# Fitting an antibody to a Rhodotorula cupin domain

How do you grip a protein surface where oily rings sit beside charged side chains and exposed backbone? Covering the rings is generally favorable, but a polar group that gets covered along with them loses its water and needs a new partner. That is the problem posed by this site on an (S)-ureidoglycine aminohydrolase cupin domain-containing protein from Rhodotorula.

The target sequence: MSTTQTIQITKAVASQPLIDGFPGGQLLDFAAFPSSSGPATAGVYRNLGNVPQFDVAGYPEDEFKYVIDGEMAVVQGGKEMVALAGDLVYIPKGAAFTVLPTVFTAVFFSARAPAFTKAPRFSAQL

The starting antibody Fv: VH: EVQLEESGGGLVTPGGSLRLSCAASGYTFDSGMLSWVRQTPEKRLEWVAFIIPLINSMSYPDTVKGRFTISRDDAKNTLYLQMSSLQSEDTAMYYCTRDDFSDGYYWGRGTTLTVSS VL: QAVVTQESALTTSPGETVTLTCRSSTGAITEDTFRNWVQEKPDHLFTGLIGARNSRFAGVPVRFSGSLIGGKAALTITGAQTEDEAIYFCALLTVVSIVFGGGTKLTVL

Computed backbone of the complex, before any changes:
């Protein structure tokens, strides 16, 4: 009964109330599965556009973002790049760039363990 | 319950280097907004570094930029502050903090750095 | 750089309502820039009280509340207790930096 060979459908992900990930960014992790390279997580992210830009020194994991609303704008190597609704963005692990304070919502798939759930954040250690 | 414990403080001469550590239990250093904050002998609180783990974004005030580096080791659940070119005005009690936004704002008990000849 | 100003000291009595304020030199404090209210007690014991969106943390007595009033951040203690005697700091996030106020010493007589 604990085996999860059943297809799982998460409805209306873009309408879910999100939680804070950092100032100006909210997200929620909806699904995760193990892989040979470590866990992978799917979720939704919203950039609120209400705080100054952040510089990313080296993105912690490989990630895809599919923009479903708004525009995602980043600067890398002095070049502004914009993704609109319907665009797929790949952020390689280690990428350095600046996130501009635009408003967007995206579904993401990240090579990390789930961390942004509505469950209380208690230590998993003994 | 989140608990933060700083270590590595001590007495250093001007120009010296020292690394502070902060061990965490209760939560991991993979989320939130993690900071080093110091309280000067004049009792003022000064932020000296923060890191946003989700996007690996680090920030420093101009007074320490180039001399201080914040980092973390997720496997050890430890936050670090590497300090170099220390000056007498860096004398303070140094605190590790974790801002979980609406969920909590956690402080350690601090570790003392004294920079003196 | 922003200067964050708080009352240097306030005096109240048990059972009274007291409000501490926090003001920024760069303009009105908003939900986006306000970070925390934190309490310092002897000996160097710092405890977070209020966080994002003026949320009161679990375990903090309900007599503590945070608000934004007239462009300032405010910490109100409704029915002050003698154990509330402490120094209270506000913290703001401004342009990728954290700025603390100078702290308010609250005396409860």
């Amino acid at each position: 009964m604990s085996t999860t060979q059943t297809i799982q459908i998460t409805k209306a992900v873009a309408s879910q109330p999100l939680i804070d990930g950092f100032p100006g960014g909210q997200l929620l992790d909806f699904a995760a599965f193990p892989s040979s390279s470590g866990p992978a997580t799917a979720g939704v992210y919203r950039n609120l556009g209400n705080v100054p830009q952040f510089d990313v020194a080296g993105y912690p994991e490989d990630e895809f973002k599919y923009v479903i609303d708004g525009e995602m704008a980043v600067v890398q190597g002095g070049k502004e790049m914009v993704a609109l609704a319907g665009d797929l963005v790949y952020i390689p692990k280690g990428a350095a760039f600046t996130v501009l304070p635009t408003v967007f919502t995206a579904v993401f798939f990240s090579a990390r363990a789930p961390a942004f759930t509505k469950a209380p954040r208690f230590s998993a250690q003994l | 319950e989140v608990q933060l414990e700083e270590s590595g403080g001590g007495l250093v001469t001007p120009g010296g280097s020292l690394r502070l550590s902060c061990a965490a239990s209760g939560y991991t250093f993979d989320s939130g907004m993690l900071s080093w904050v110091r309280q000067t002998p004049e009792k003022r609180l000064e932020w000296v570094a923060f890191i946003i783990p989700l996007i690996n974004s680090m920030s420093y005030p101009d007074t320490v930029k180039g001399r201080f580096t914040i980092s973390r080791d997720d496997a050890k659940n430890t936050l670090y502050l590497q300090m170099s070119s220390l000056q007498s005005e860096d004398t303070a009690m140094y605190y590790c903090t974790r801002d979980d936004f609406s969920d909590g704002y956690y402080w350690g008990r601090g570790t003392t750095l004294t920079v003196s000849s | 750089q922003a200067v964050v100003t708080q009352e240097s000291a306030l005096t109240t009595s048990p059972g009274e309502t007291v409000t501490l304020t926090c003001r920024s030199s760069t303009g009105a404090i908003t939900e986006d820039t306000f970070r925390n209210w934190v309490q310092e007690k002897p000996d160097h014991l710092f405890t977070g009280l209020i966080g994002a969106r003026n949320s009161r943390f679990a375990g903090v007595p309900v007599r503590f509340s945070g608000s934004l009033i007239g462009g300032k951040a405010a910490l109100t203690i409704t029915g002050a207790q003698t154990e509330d005697e402490a120094i209270y700091f506000c913290a703001l996030l401004t342009v990728v930096s954290i700025v603390f106020g100078g702290g308010t010493k609250l005396t409860v007589l």

All structures and binding outcomes here are computer predictions, with nothing measured at the bench. Numbering runs sequentially along each chain. Antibody residues carry a VH or VL label, and unlabelled residues belong to the target. Each candidate is compared with the parent sequence, meaning the best design so far.

## VH Gly26 to Ala and VL Thr94 to Asn

Problem: Do these mutations make the complex less stable?

Solution: No, it is predicted to become more stable. In CDR-H1, VH Gly26 only grazes target Phe122, whereas alanine forms a backbone-to-backbone hydrogen bond with Ser123. VL position 94 makes no steady contact either way. The new bond is a plausible cause, though neither mutation is tested alone. Both enter the parent sequence.

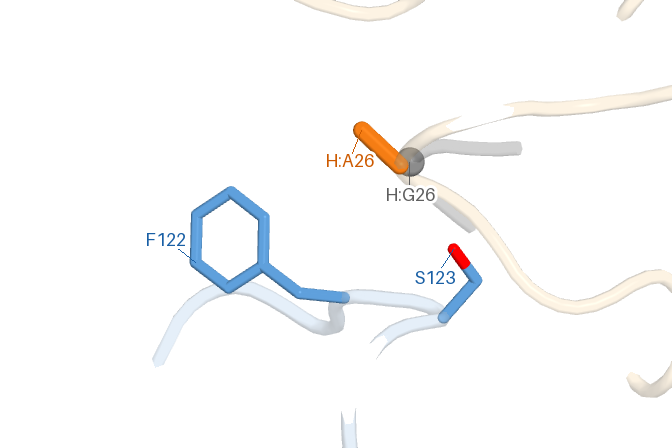
VH Gly26 to Ala beside Phe122 and Ser123, with the old residue in gray, the new in orange and the target's in blue. Only one of the repeated predictions is pictured each time, with dashes for its possible hydrogen bonds; the text counts only contacts that most of the models share.

## VL Phe34 to His

Problem: Before this goes on the order sheet, does it hurt binding?

Solution: No, it is predicted to help. The CDR-L1 phenylalanine has no steady contact, but histidine rests against target Asp20 and Pro23. A smaller, polar ring may better suit a spot beside a carboxylate. The pose also shifts: VL Val95 gains Phe22, Val51 and Phe54, while VH Phe50 and VH Ile52 leave Phe54 and VL Asp32 loses its hydrogen bond to Asn50. The parent sequence keeps the histidine.

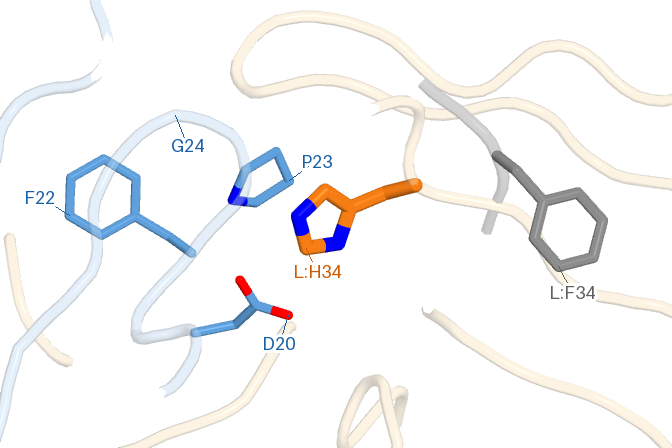
VL Phe34 to His near Asp20, Phe22 and Pro23, with the old binder laid onto the new pose.

## VH Ile52 to Tyr and VL Asn94 to Arg

Problem: What happens to affinity with this pair?

Solution: Predicted affinity falls. In CDR-H2, tyrosine keeps the isoleucine's contact with target Phe22 and adds Pro23, but VH Met33 and VH Phe101 both lose Pro23. VL Arg94 only skims the target, and VL Val96 loses Pro52. The larger ring may crowd out its neighbors, although the arginine could share the blame. Neither is kept.

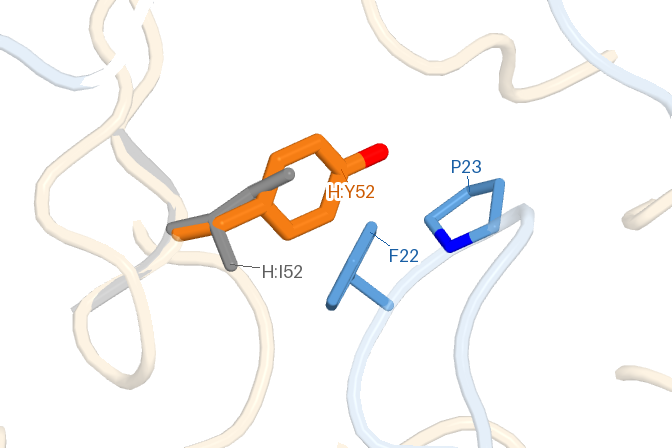
VH Ile52 to Tyr with target Phe22 and Pro23.

## VH Phe29 to Gly and VH Ser57 to Tyr

Problem: After these mutations, does binding go down?

Solution: Yes, predicted binding drops. VH position 29 has no steady contact before or after. In CDR-H2, VH Ser57 hydrogen-bonds to the backbone of target Asp55, and tyrosine trades that bond for packing against Phe54 and Asp55. Next door, VH Asn56 loses its backbone bond to Ala57, suggesting that the ring disturbs the loop's fit. The parent sequence stands.

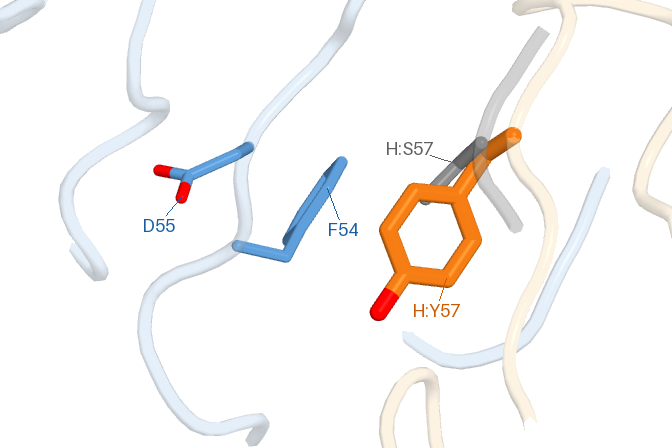
VH Ser57 to Tyr with target Phe54 and Asp55.

## VH Ser102 to Arg and VL Asp32 to Glu

Problem: Would I regret ordering this candidate?

Solution: Not really, as predicted binding is about unchanged. Unlike the serine, VH Arg102 reaches from CDR-H3 to target Ile19 and hydrogen-bonds to the Thr117 backbone. Either acid at VL position 32 merely brushes Asn50. The new contacts bring no evident benefit, and the pair is left behind.

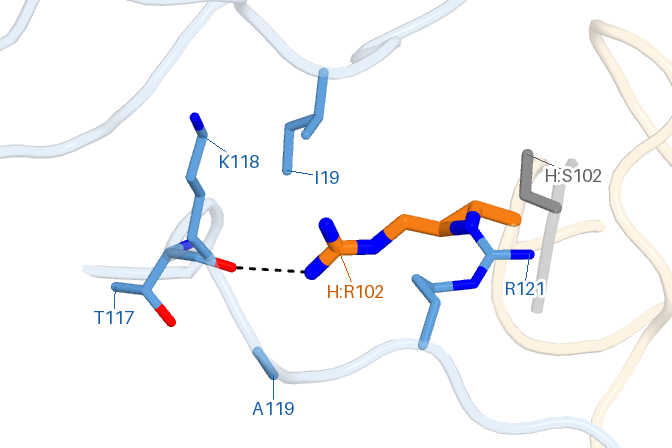
VH Ser102 to Arg near target Ile19, Thr117 and Lys118.

## VH Ser57 to Tyr

Problem: Does this mutation alone destabilize the complex?

Solution: Yes, the modelled complex is less stable. Tyrosine again lies against target Phe54 and Asp55, at the cost of both the Asp55 hydrogen bond and the bond between VH Asn56 and Ala57. VL Val95 also leaves Phe22. The tyrosine is therefore enough to cause a decline, probably because its packing cannot replace those bonds. Serine stays.

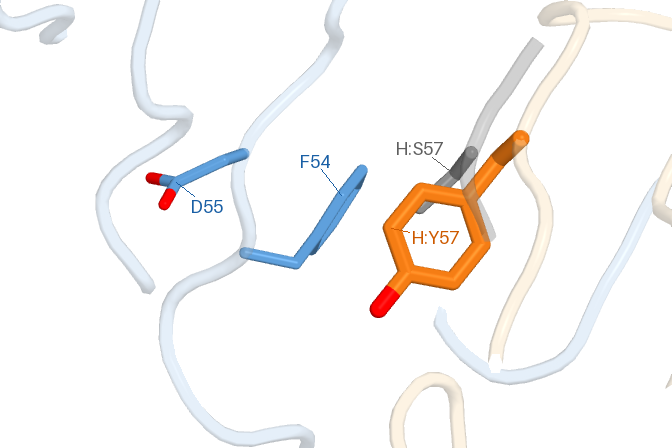
The single mutation VH Ser57 to Tyr beside target Phe54 and Asp55.

## VH Pro53 to Val and VH Leu54 to Pro

Problem: Would moving the proline along CDR-H2 hurt binding?

Solution: Yes, predicted binding suffers badly. VH Leu54 nestles against target Phe22, Leu27 and Phe116, and the shorter proline no longer reaches Leu27. VH position 53 grazes Pro60 either way. Proline also restricts the backbone, so the loss could reflect both poorer hydrophobic filling and an altered loop. The candidate is dropped.

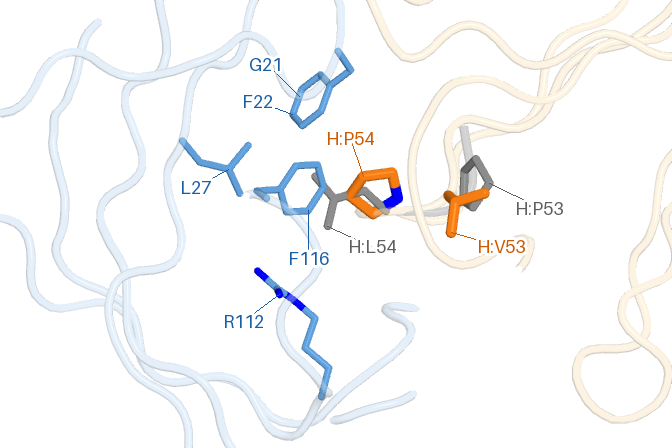
VH Pro53 to Val and VH Leu54 to Pro near target Phe22, Leu27 and Phe116.

## VH Phe29 to Leu and VH Leu54 to Glu

Problem: How does affinity respond to these mutations?

Solution: Predicted affinity falls sharply. VH position 29 still makes no steady contact, while VH Glu54 keeps only target Phe116, losing Phe22 and Leu27. A carboxylate is costly to strip of water and a poor match for oily side chains, making it the likelier culprit. The parent sequence is unchanged.

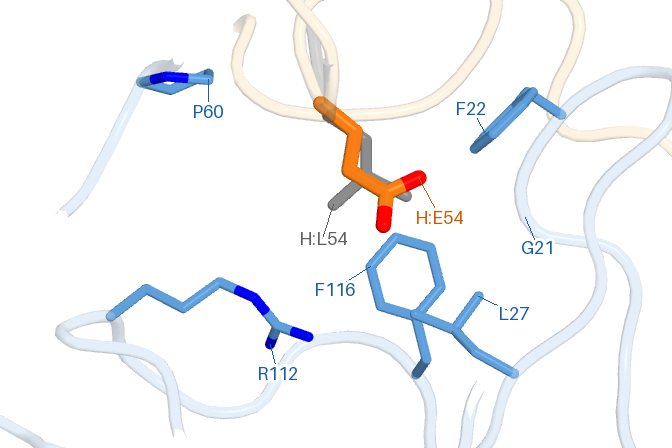
VH Leu54 to Glu with target Phe22, Leu27 and Phe116.

## VH Tyr27 to Glu and VH Tyr106 to Pro

Problem: Does binding go down when these tyrosines are replaced?

Solution: No, it is predicted to stay about level. VH Tyr27 only brushes target Gln125, and glutamate is similarly tentative with Arg121 and Phe122. VH Pro106 settles against Gln125, where the tyrosine had no steady contact. Neither ring seems to contribute much in this parent sequence, which is retained.

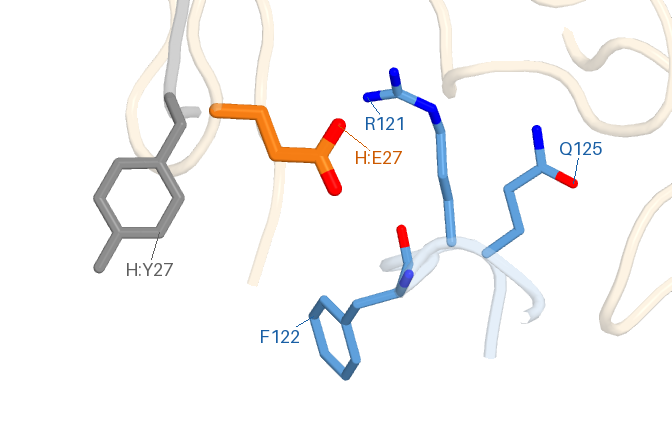
VH Tyr27 to Glu near target Arg121, Phe122 and Gln125.

## VH Asn56 to Leu and VL Arg53 to Tyr

Problem: Is this a pair I would regret ordering?

Solution: Probably, since predicted binding gets worse. VH Leu56 keeps the backbone bond to target Ala57 and the packing on Gly58 and Pro60, but loses the hydrogen bond to the Gly58 backbone. In CDR-L2, VL Tyr53 exchanges a salt bridge with Asp20 for hydrogen bonds to Asp20 and Gln26, and VL His34 gains a bond to Asp20. Either lost interaction could be responsible. Both mutations are discarded.

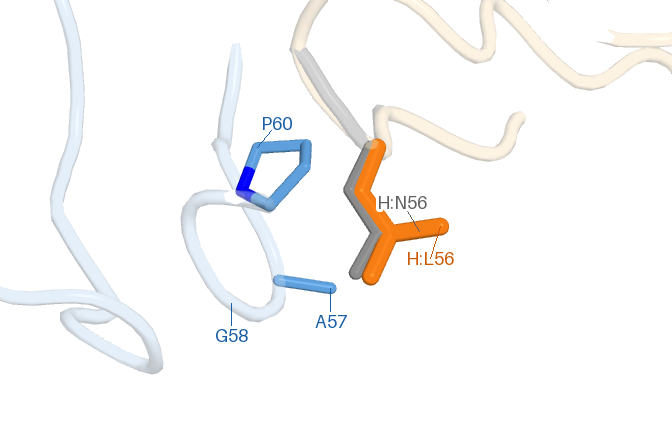
VH Asn56 to Leu with target Ala57, Gly58 and Pro60.

## VH Phe29 to Val and VH Ser57 to Tyr

Problem: Does this combination make the association less stable?

Solution: Yes, computed stability declines. VH Val29 has no steady contact, and VH Tyr57 again packs against target Phe54 and Asp55 while the hydrogen bonds to Asp55 and Ala57 disappear. Valine does not rescue the tyrosine, so the parent sequence remains.

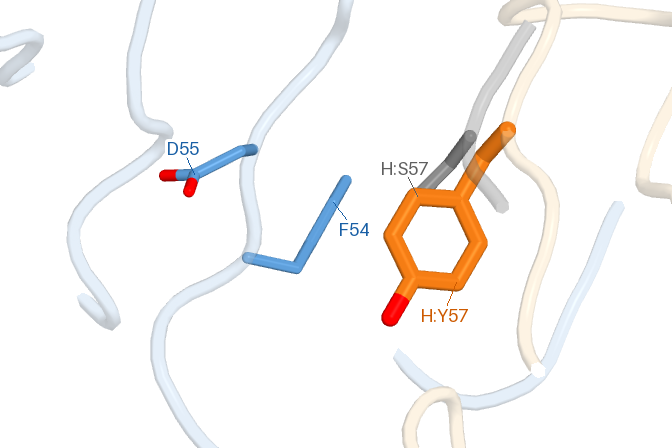
VH Ser57 to Tyr against target Phe54 and Asp55.

## VH Ser31 to Ile

Problem: Before I order it, does this mutation hurt binding?

Solution: No, the prediction is essentially neutral. In CDR-H1, serine touches target Phe116 and hydrogen-bonds to Arg121, while isoleucine keeps only the Phe116 contact. That bond appears dispensable, perhaps because water can take its place. Isoleucine is not adopted.

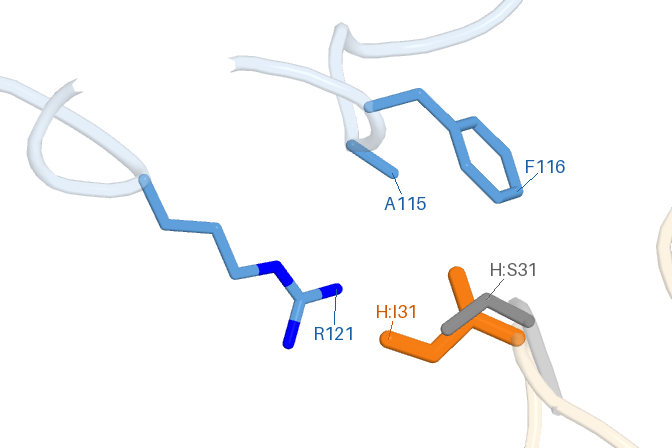
VH Ser31 to Ile near target Ala115, Phe116 and Arg121.

## VH Tyr27 to Ser and VH Ser31 to Asp

Problem: What do these CDR-H1 mutations do to affinity?

Solution: Predicted affinity holds about steady. VH Ser27 loses the tyrosine's faint touch on target Gln125. VH Asp31 gives up the serine's contacts and only skims Ala115, Phe116 and Arg121, forming no salt bridge despite the nearby positive charge. Both positions look tolerant, and neither change is carried forward.

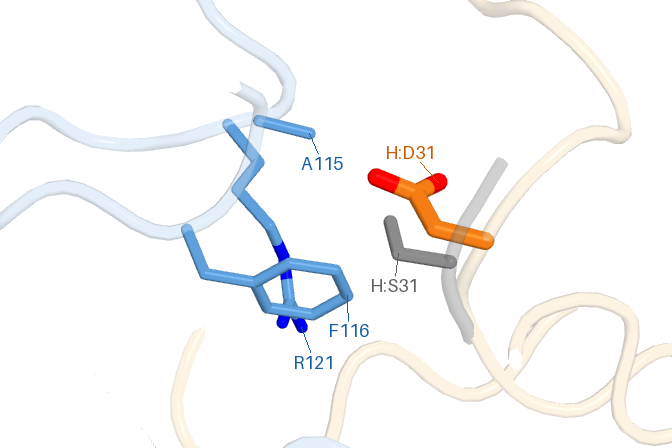
VH Ser31 to Asp near target Ala115, Phe116 and Arg121.

## VH Ser57 to Asn and VH Tyr106 to Arg

Problem: Does binding drop after these mutations?

Solution: No, modelled binding stays roughly level. VH Asn57 preserves the hydrogen bond to the target Asp55 backbone, which may be why it is tolerated where tyrosine is not. VH Arg106 makes only glancing contact with Ser123. The parent sequence stays as it is.

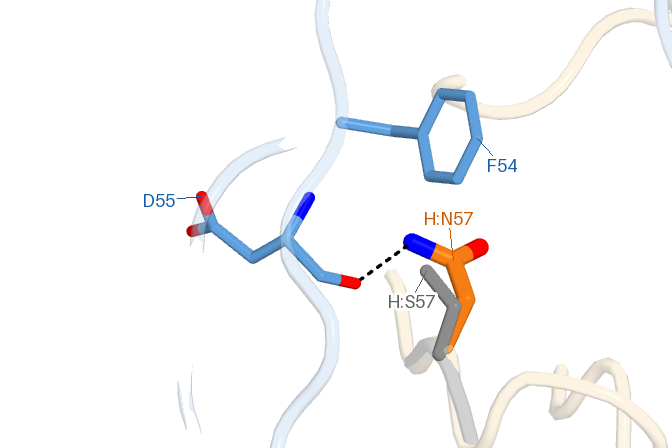
VH Ser57 to Asn with target Phe54 and Asp55.

## VH Ser102 to Arg

Problem: Would I regret ordering this mutation by itself?

Solution: Not really, because predicted binding is about the same. The serine has no steady contact, and this time the arginine just grazes target Ile19. Its earlier bond to Thr117 does not recur, suggesting a mobile side chain. This candidate is set aside.

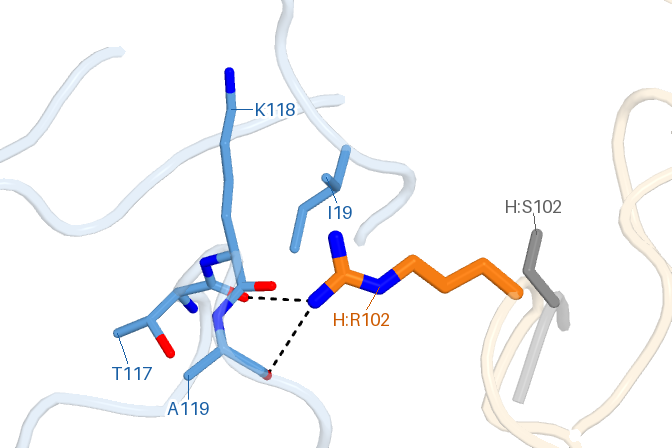
VH Ser102 to Arg with target Ile19, Thr117, Lys118 and Ala119.

## VH Gly32 to Asn and VH Ser102 to Arg

Problem: Does this pair make the complex less stable?

Solution: No, predicted stability rises. In CDR-H1, VH Gly32 only brushes target Gly21, but asparagine hydrogen-bonds to Arg121 and to the backbones of Asp20 and Gly21. Its amide can both donate and accept, here linking two stretches of the target. VH Asp30 gains a backbone bond to Arg121, though VH Ser31 leaves Phe116.

VH Arg102 still makes only fleeting contacts and is neutral alone, so the asparagine probably drives the gain. Both join the parent sequence.

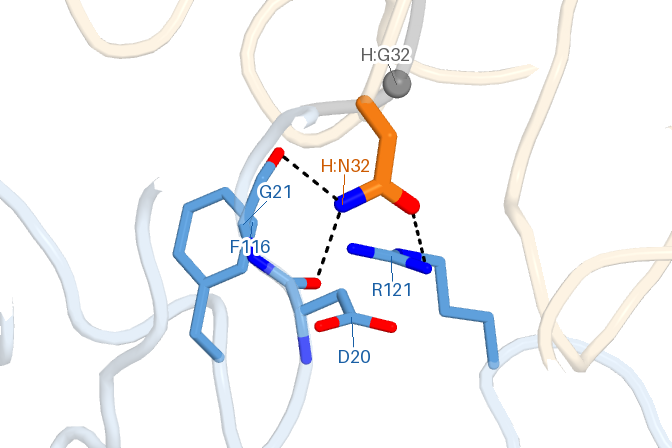
VH Gly32 to Asn with target Asp20, Gly21 and Arg121.

## VH Ser57 to Thr

Problem: Does an extra methyl group here hurt binding?

Solution: No, it is predicted to be essentially neutral. Threonine keeps the hydrogen bond to the target Asp55 backbone and adds packing against Phe54. Meanwhile VL Val96 loses Phe54 and VH Ile55 loses Tyr59, which may offset the addition. Serine is retained.

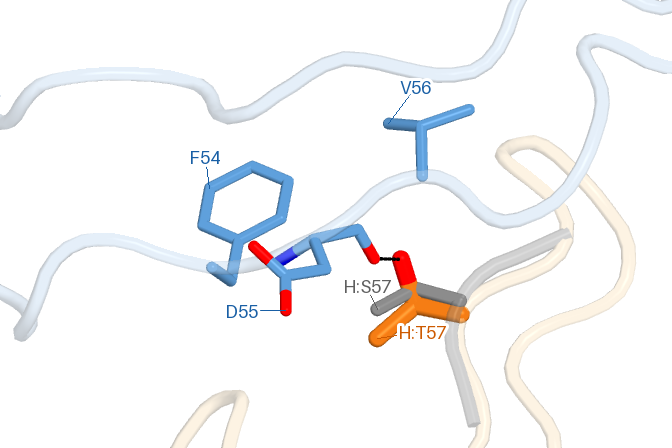
VH Ser57 to Thr beside target Phe54, Asp55 and Val56.

## What this target wants from a binder

The best design overall carries VH Gly26 to Ala, VH Gly32 to Asn, VH Ser102 to Arg, VL Phe34 to His and VL Thr94 to Asn. It is predicted to bind far better than the starting antibody, with a confidently modelled interface.

Its sequence: VH: EVQLEESGGGLVTPGGSLRLSCAASAYTFDSNMLSWVRQTPEKRLEWVAFIIPLINSMSYPDTVKGRFTISRDDAKNTLYLQMSSLQSEDTAMYYCTRDDFRDGYYWGRGTTLTVSS VL: QAVVTQESALTTSPGETVTLTCRSSTGAITEDTHRNWVQEKPDHLFTGLIGARNSRFAGVPVRFSGSLIGGKAALTITGAQTEDEAIYFCALLNVVSIVFGGGTKLTVL

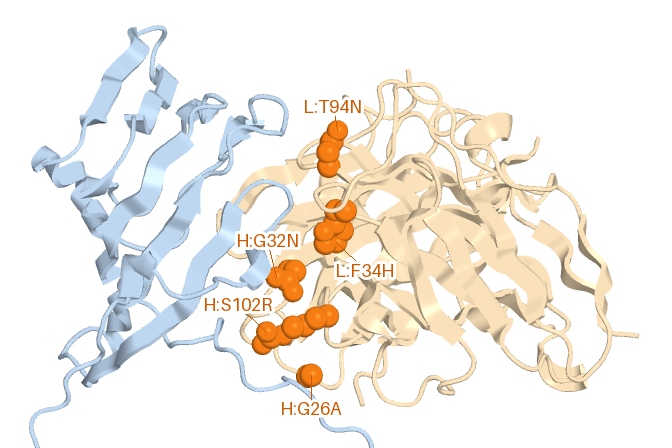
The final complex, with the target in pale blue, the binder in pale orange and side chains that differ from the start as orange spheres.

The predictions favor hydrophobic side chains over the target's oily surface. VH Leu54 is the clearest case, covering Phe22, Leu27 and Phe116. VH Ile52, VH Ile55 and VH Phe101 also surround Phe22, while VL Val95 and VL Val96 cover Pro52 and Phe54.

Around that core, they favor compact polar residues: asparagine at VH 32 for Asp20, Gly21 and Arg121, and histidine at VL 34 beside Pro23. VH 57 takes serine, threonine or asparagine, each able to bond to the Asp55 backbone. VH Asn56 against Ala57 and Gly58, and the salt bridge from VL Arg53 to Asp20, look worth preserving, although they are only tested together. Toward the target's tail, VH Ala26 ends up against Phe122 and VH Asp103 forms a salt bridge with Arg121. VH positions 27, 31, 102 and 106 appear forgiving.

The predictions argue against tyrosine at VH 57 and, from paired mutations, against glutamate or proline at VH 54 and tyrosine at VH 52. On this surface, extra packing looks like a poor trade when it displaces a neighbor or breaks a hydrogen bond to the target's backbone.